# Fitting a nanobody to a lipocalin-like protein

How can one binder suit a surface where aromatic rings lie among acidic and basic side chains? Rings favor burial, while charged groups need water or a polar partner. A nanobody (VHH) meets this problem on the strands and loops of its target, a lipocalin-like domain-containing protein from Flavihumibacter. Nothing here is measured; all structures and outcomes are predicted.

Target sequence: MNIKRNLLTAAILISVKLASAQDCKLHRTTDDFSGKPKVTTGFIEFDNAQLTIDATGREIDYFFVIRNRAANCIGDQSEALFQFAGVKTKIELRNTGGDNCNGFFHILMKGGQYTPAAVQKLSKMKVASITFTDRYGKKTIVELSPEQQDILLKASDCIAKEAKTLER

Starting nanobody: EVQLVESGGGLVQPGRSLTLSCAASGFTISKYDVGWYRQAPGKQRELVAAIVGDEINYADSVKGRFTISRDNAKNSIYLQMNSLRPEDTALYYCAARLGMVAVGVYWGQGTQVTVSS

The two are predicted to dock like this:
Amino acid sequence: MNIKRNLLTAAILISVKLASAQDCKLHRTTDDFSGKPKVTTGFIEFDNAQLTIDATGREIDYFFVIRNRAANCIGDQSEALFQFAGVKTKIELRNTGGDNCNGFFHILMKGGQYTPAAVQKLSKMKVASITFTDRYGKKTIVELSPEQQDILLKASDCIAKEAKTLER
Amino acid sequence: EVQLVESGGGLVQPGRSLTLSCAASGFTISKYDVGWYRQAPGKQRELVAAIVGDEINYADSVKGRFTISRDNAKNSIYLQMNSLRPEDTALYYCAARLGMVAVGVYWGQGTQVTVSS
Repeated sequence: MNIKRNLLTAAILISVKLASAQDCKLHRTTDDFSGKPKVTTGFIEFDNAQLTIDATGREIDYFFVIRNRAANCIGDQSEALFQFAGVKTKIELRNTGGDNCNGFFHILMKGGQYTPAAVQKLSKMKVASITFTDRYGKKTIVELSPEQQDILLKASDCIAKEAKTLER
Repeated sequence: EVQLVESGGGLVQPGRSLTLSCAASGFTISKYDVGWYRQAPGKQRELVAAIVGDEINYADSVKGRFTISRDNAKNSIYLQMNSLRPEDTALYYCAARLGMVAVGVYWGQGTQVTVSS
């Protein structure tokens, strides 16, 4: 009786360890420019944009590539409005990247070891949509499916947690 | 239009010095991480030196011999190369990055450095 219970306990522990090991699928690498440790989600696909989230011990970068049929000219005053599912909370973040007509939109935030306020919200609430306003006032709406909302939530949580482990 | 234009490459003898310049237009380099990469024939492109915020990163192979600098007023990036060796022979590229992803990096067309007797 006790031997069977001990074997069952060991099997449960093995199952729990395997599930925990698959919670975050971030790639750890070395950032070429800085020589510092970095983690990345790789590109996350939406219907009309791609996102990668990268972090070092000093910074977290949400990098979007906005894709639609027309050029997206992003500038210093271009904004991304994040609307969360099931709540009225919104956050608005400006492009920190350079001017371009390639649809490149950066939200580069200092923190890494300390989670920026925007990332705290993104790691705890599902994003239903992101509205990009380019430098000419053109809006591109990225709507997230329920699956995509879960992917972004998990990615943000994983990046925030893993960034705290990185050497500055 | 965003451009990075390298200059100052050439043929030099081992042990000599060379200064590379990179002029940026269409954006302000002071907002960017900047660096120099090189690619020898048949090899992958590799970092030589970078300025990331207040910090400078050098490849081990060039430490003590090469110096990267930036002149924000001239919107330009420099690489001073001293004690040149035959293994420094490569096509040298300047690069500017905002953020941490490869797809967002601006690249120059490159300038050839050949170190040979």

Numbering runs sequentially along each chain and follows no antibody scheme. Each mutant is compared with the working design, the best one so far.

## 1. K31H+E55T

Here K31H+E55T is examined, and predicted binding is diminished. In the binder's CDR1, His31 loses the salt bridge that lysine makes with target Asp76. In CDR2, Thr55 gives up glutamate's bridges to target Lys36 and Arg58 and only grazes the latter. Lost charge pairing is the likely cost, though the two replacements cannot be judged separately. The starting design stays.

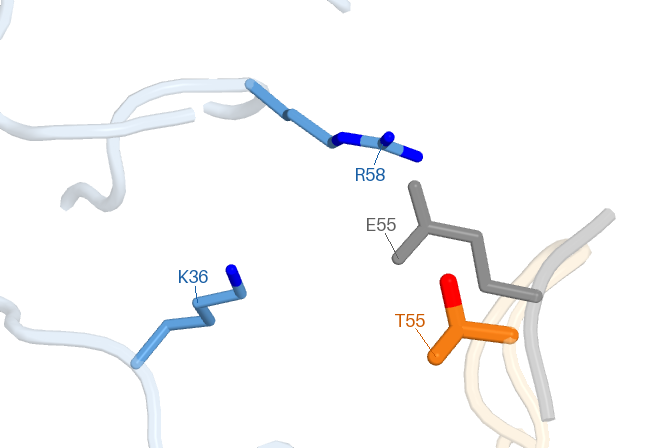
E55T is shown with the old side chain in gray, the new one in orange, and target Lys36 and Arg58 in blue. Throughout, dashed lines are the polar contacts of just the one model drawn; the discussion ignores those that don't recur across predictions.

## 2. E55D+V103T

The binder with E55D+V103T is predicted to be a hit comparable to the working design. Its shorter Asp55 still pairs with target Arg58, though not Lys36. In CDR3, Val103 rests against target Phe43, Phe63 and Phe104, whereas the more polar threonine only brushes the last two. These losses seem tolerable, but the mutant is not adopted.

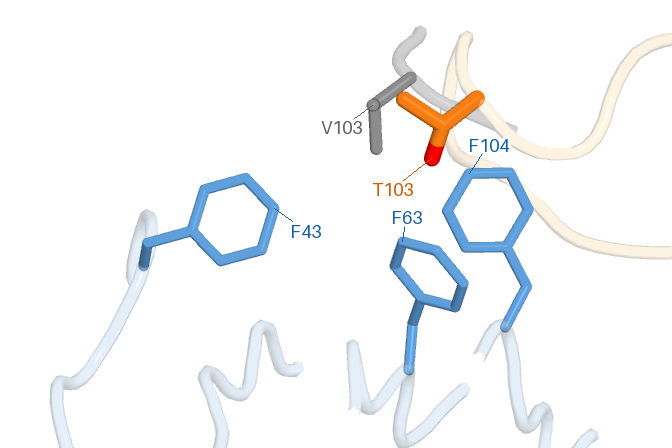
V103T is shown with target Phe43, Phe63 and Phe104.

## 3. G35N+G99S

For the complex, G35N+G99S is predicted to reduce affinity greatly. Binder Gly35 lies at the edge of target Phe33, and binder Gly99 near target Asp61, His106 and Leu108. The mutant cannot be placed reliably, so its contacts are unknown. One or both positions may need glycine's small size or backbone freedom, and both glycines stay.

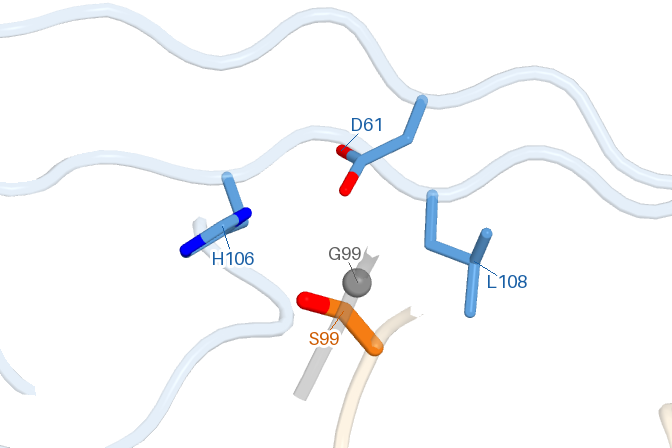
G99S is shown with target Asp61, His106 and Leu108.

## 4. D33S+V105T

With D33S+V105T, predicted binding is enhanced. Binder Ser33 lies against target Phe33 as the aspartate does, and framework Leu47 now joins it. Binder position 105 makes no lasting contact as either valine or threonine. Removing a charge beside the ring may make burial cheaper, although neither replacement is tested alone. Both enter the working design.

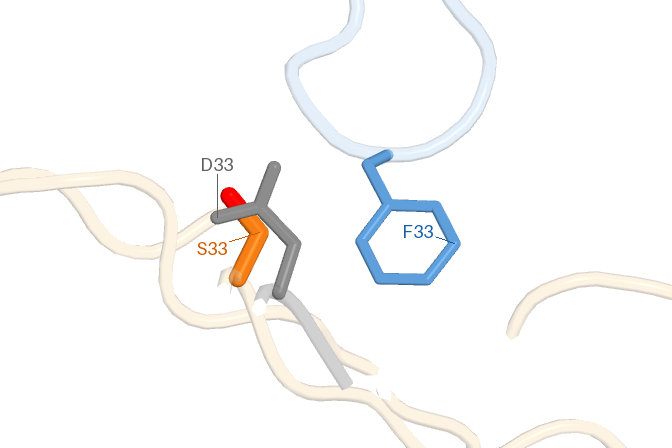
D33S is shown with target Phe33.

## 5. Y32M+L98M+M100R

The Y32M+L98M+M100R binder is a far weaker predicted hit. Its original Met100 nestles among target Asp54, Ala55, Thr56 and their neighbors, with backbone hydrogen bonds to target Lys38 and Asp61. Arginine loses all this and meets only target Leu108, plausibly the main cost. Binder residue 98 moves from target Gly97 to Phe104 and His106, while binder Met32 has no stable contact. The mutant is dropped.

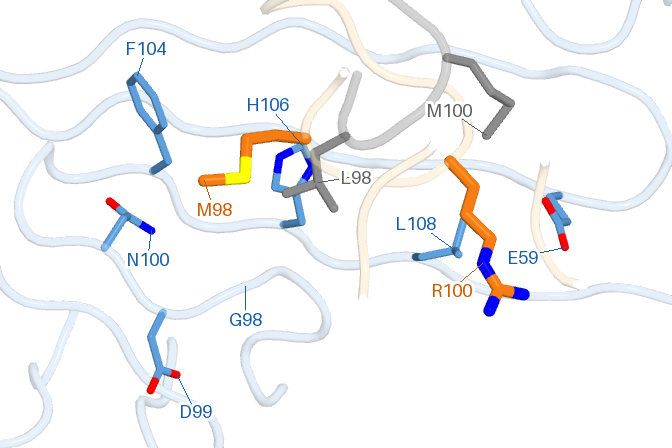
M100R+L98M is shown near target Glu59, Phe104, His106 and Leu108, with the old binder laid onto the new pose.

## 6. Y32A+V101I

Y32A+V101I is computed to be a strongly affinity-reducing change. Binder Tyr32 only skims target Gly98, while binder Val101 sits against target Thr52 and Phe63. Isoleucine might crowd that spot, or alanine might leave CDR1 less supported, but no dependable pose emerges to settle the matter. Neither is kept.

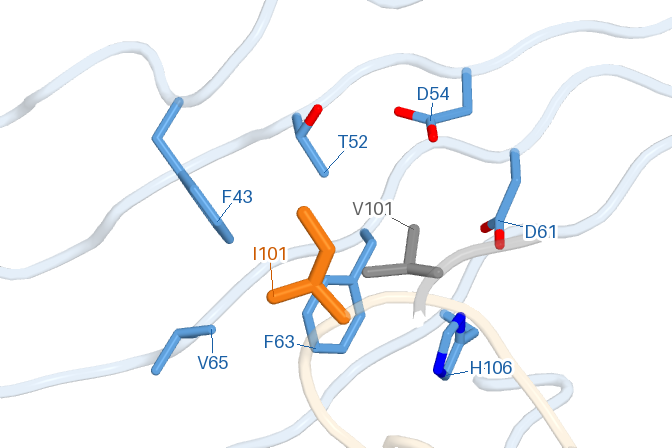
V101I is shown near target Thr52 and Phe63, with the mutant laid onto the earlier design's pose.

## 7. V52Y+R97F+M100L

Here V52Y+R97F+M100L is examined, and modelled binding is sharply diminished. The nanobody adopts a different pose. Its residue 52 leaves target Phe33 and Ser34 for Lys38, Thr40 and Phe43. Binder Phe97 meets target Phe63 but cannot reproduce arginine's salt bridges to target Asp31 and Asp32. Binder Leu100 stays in methionine's site. Losing hold of the target's Phe33 loop probably matters, and the working design stands.

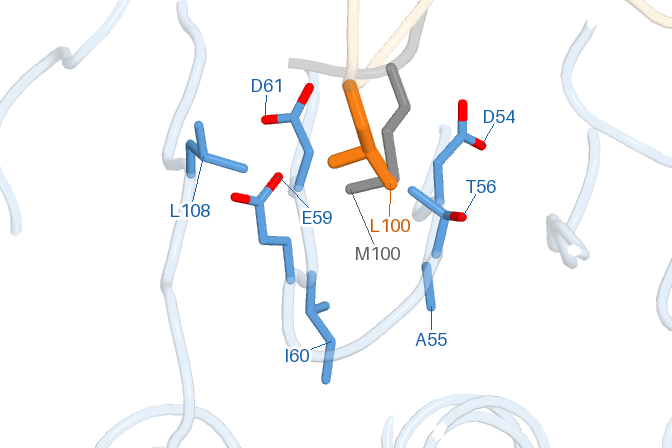
M100L is shown with target Asp54, Ala55, Thr56 and Asp61.

## 8. V52I+G99V+Y106R

The binder carrying V52I+G99V+Y106R is expected to be a much weaker hit. Its Ile52 keeps valine's partners, and Arg106, like tyrosine, hardly reaches target Asp99. Binder Val99 now presses on target His106, while binder Met100 loses its hydrogen bond to target Lys38 and binder Val101 leaves target Thr52. A side chain at 99 may therefore displace CDR3. The salt bridge to target Arg58 also goes, and nothing is carried forward.

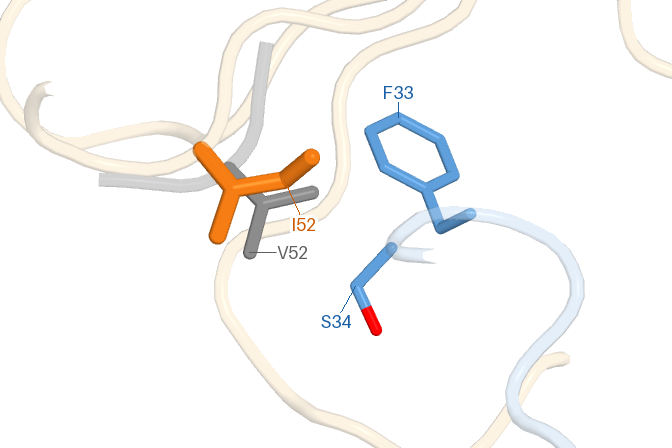
V52I is shown with target Phe33 and Ser34.

## 9. E55D+V101S+A102P

For the complex, E55D+V101S+A102P is predicted to enhance affinity. Binder Asp55 preserves the bridge to target Arg58. Binder Ser101 keeps target Phe63 but releases Thr52, and binder Val103 regains target Phe43. Proline at binder position 102, like alanine, makes no persistent contact but may stiffen CDR3. Since E55D also appears in the neutral second mutant, the CDR3 pair is the likelier source of the gain. All three are adopted.

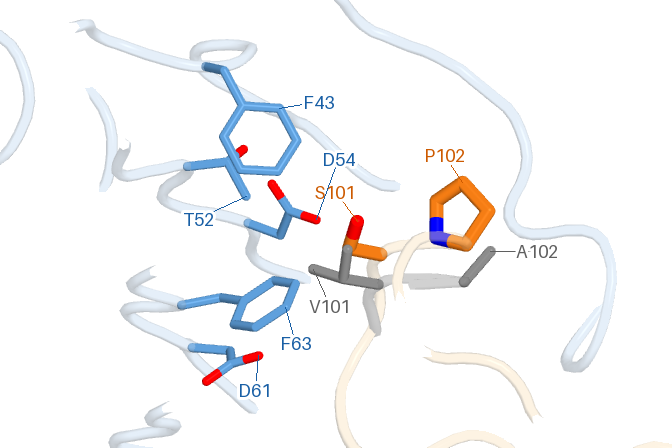
V101S+A102P is shown with target Phe43, Thr52 and Phe63.

## 10. L98S+M100R

With L98S+M100R, predicted binding falls steeply. Binder Ser98 hydrogen-bonds to target His106, where leucine offers nonpolar contact. Binder Arg100 gains a hydrogen bond to target Thr56 and a salt bridge to Glu59, but loses methionine's fit against target Asp54, Ala55 and Ile60. The new polar bonds may not repay the cost of shedding water and losing packing. The pair is set aside.

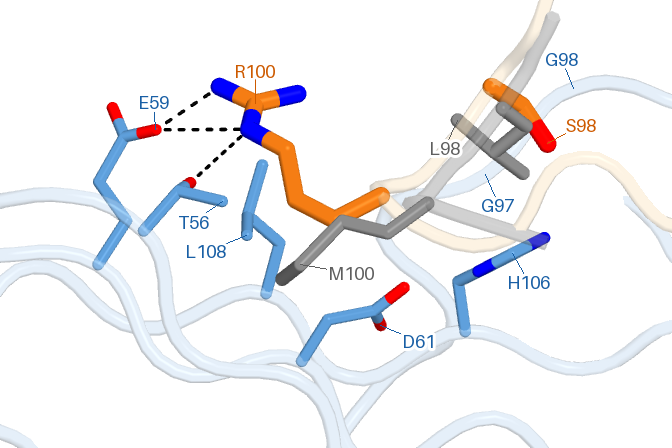
M100R+L98S is shown near target Thr56, Glu59 and His106, with the old binder laid onto the new pose.

## 11. V52L+G99W+V103M

The V52L+G99W+V103M binder is modelled as a far weaker hit. Its bulky Trp99 meets target His106, its Met103 loses valine's three phenylalanine partners, and its Leu52 trades target Ser34 for Arg58. The pose shifts, taking binder Ala50 and Asn57 off target Phe33. The added bulk seems hard to accommodate, and the working design is unchanged.

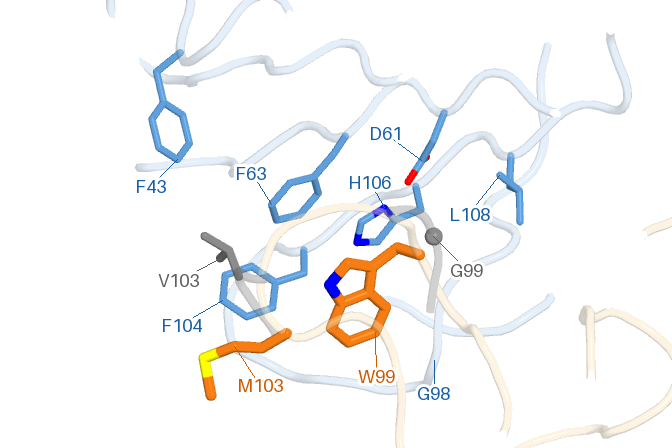
G99W+V103M is shown with target Phe43, Phe63, Phe104 and His106.

## 12. L98S+M100R+S101T

L98S+M100R+S101T brings a large drop in computed affinity. Binder Ser98 again bonds to target His106, and binder Arg100 to target Glu59, while binder Val103 loses target Phe104. Threonine at binder position 101 touches target Phe63 as serine does. The resemblance to mutant 10 suggests that the shared replacements are responsible. None is retained.

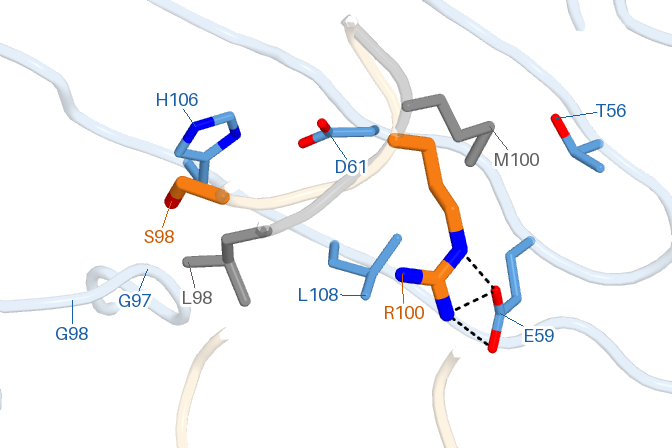
M100R+L98S is shown with target Glu59, Asp61, His106 and Leu108.

## 13. Y32L+D54S+M100L

Here Y32L+D54S+M100L is examined, and predicted binding improves. Binder Leu100 keeps most of methionine's contacts, reaches target Leu108 and restores the backbone hydrogen bond to target Asp61. Binder Leu32 and Ser54 have no regular partners, but binder Thr105 and Tyr106 gain target Phe33 and Phe104, respectively. Leucine appears to suit this site, which points to its companions as the trouble in mutant 7, although its own contribution is not isolated. All three join the working design.

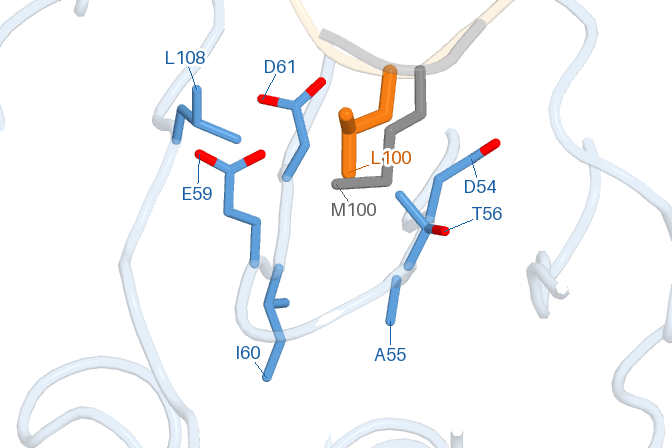
M100L is shown with target Asp54, Thr56, Asp61 and Leu108.

## 14. V34G+R97Y+S101T

The binder with V34G+R97Y+S101T is a much weaker predicted hit. Its Tyr97 exchanges arginine's salt bridges to target Asp31 and Asp32 for hydrogen bonds to target Asp54 and Asp61. The pose shifts, and binder Thr101 slips off target Phe63. Binder position 34 remains marginal to the interface, though glycine could loosen the fold. As in mutant 7, an aromatic ring seems a poor substitute for the charge. The mutant is discarded.

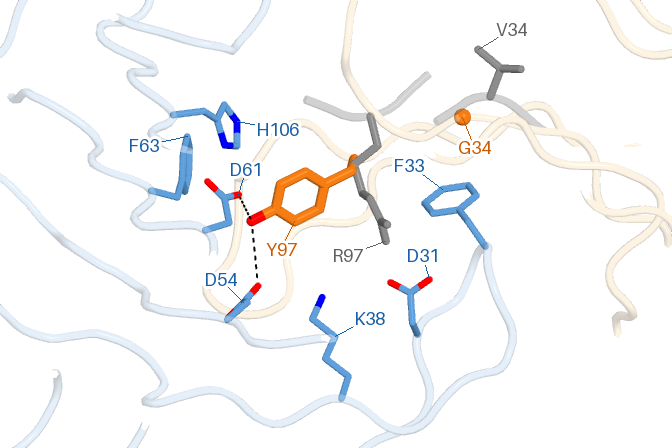
R97Y+V34G is shown with target Asp31, Phe33, Asp54 and Asp61.

## 15. N57A+P102Y+Y106V

For the complex, N57A+P102Y+Y106V is expected to lower affinity substantially. Binder Ala57 cannot make asparagine's hydrogen bonds to the backbone of target Phe33 and Ser34. Binder Val106 loses tyrosine's hydrogen bond to target Asn102 and its contact with Phe104. Binder Tyr102 reaches target Phe43, apparently too little compensation. The working design stays.

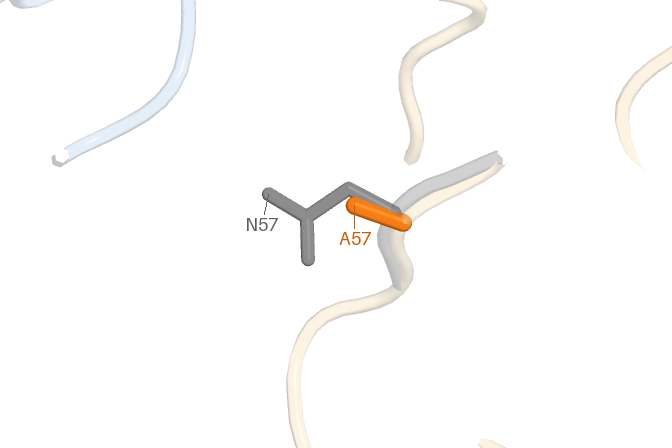
N57A is shown with the old binder laid onto the new pose and no target residue near enough to draw.

## 16. N57Q+G99H+S101W

With N57Q+G99H+S101W, modelled binding is greatly diminished. The binder's longer Gln57 loses asparagine's hydrogen bonds. Its His99 meets target His106, and its Trp101 spreads over target Phe43, Asp54 and Phe63. The pose shifts, and binder Tyr37 and Ala50 leave target Phe33, suggesting that bulk in CDR3 levers another part of the interface apart. These replacements are not kept.

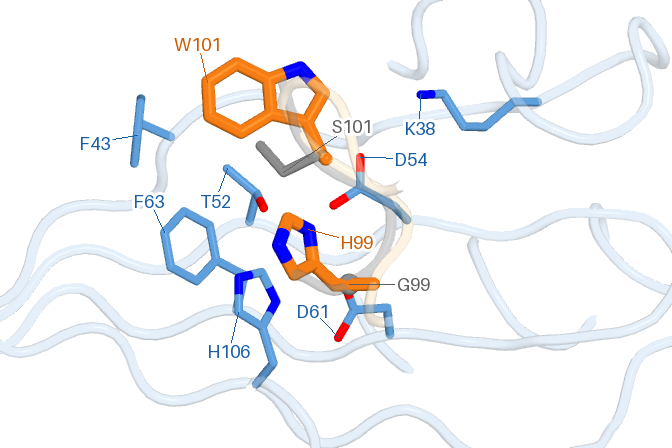
S101W+G99H is shown with target Phe43, Asp54, Phe63 and His106.

## The final design and what the target wants

The best design is mutant 13, which carries Y32L+D33S+D54S+E55D+M100L+V101S+A102P+V105T. It is predicted to bind far better than the starting nanobody, and its interface is modelled with confidence.

Final sequence: EVQLVESGGGLVQPGRSLTLSCAASGFTISKLSVGWYRQAPGKQRELVAAIVGSDINYADSVKGRFTISRDNAKNSIYLQMNSLRPEDTALYYCAARLGLSPVGTYWGQGTQVTVSS

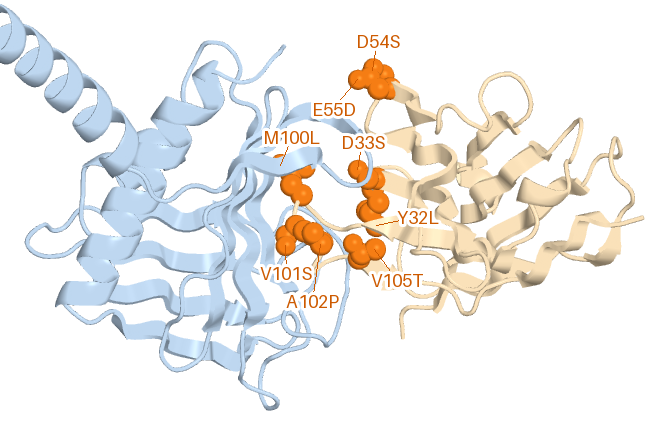
The final complex is shown with the target in pale blue, the binder in pale orange, and side chains that differ from the start as orange spheres.

The predictions favor surrounding target Phe33 with uncharged binder residues: Ser33, Tyr37, Ala50, Val52 and Thr105. Polar partners secure the same loop, with binder Asn57 bonding to its backbone and binder Arg97 pairing with target Asp31 and Asp32. An acid at binder position 55 suits target Lys36 or Arg58.

Along the binder's CDR3, they favor glycine at 99, leucine at 98, and a nonpolar side chain such as leucine at 100, whose backbone bonds to target Lys38 and Asp61. The compact binder stretch Ser101, Pro102 and Val103 fits beside target Phe43 and Phe63, while binder Tyr106 engages target Asn102 and Phe104.

The predictions disfavor any tested side chain at binder position 99, larger ones at 52, aromatic rings at 97, the loss of Asn57, and arginine at 100 together with a replaced Leu98. Because every mutant combines replacements, each of these preferences remains an inference.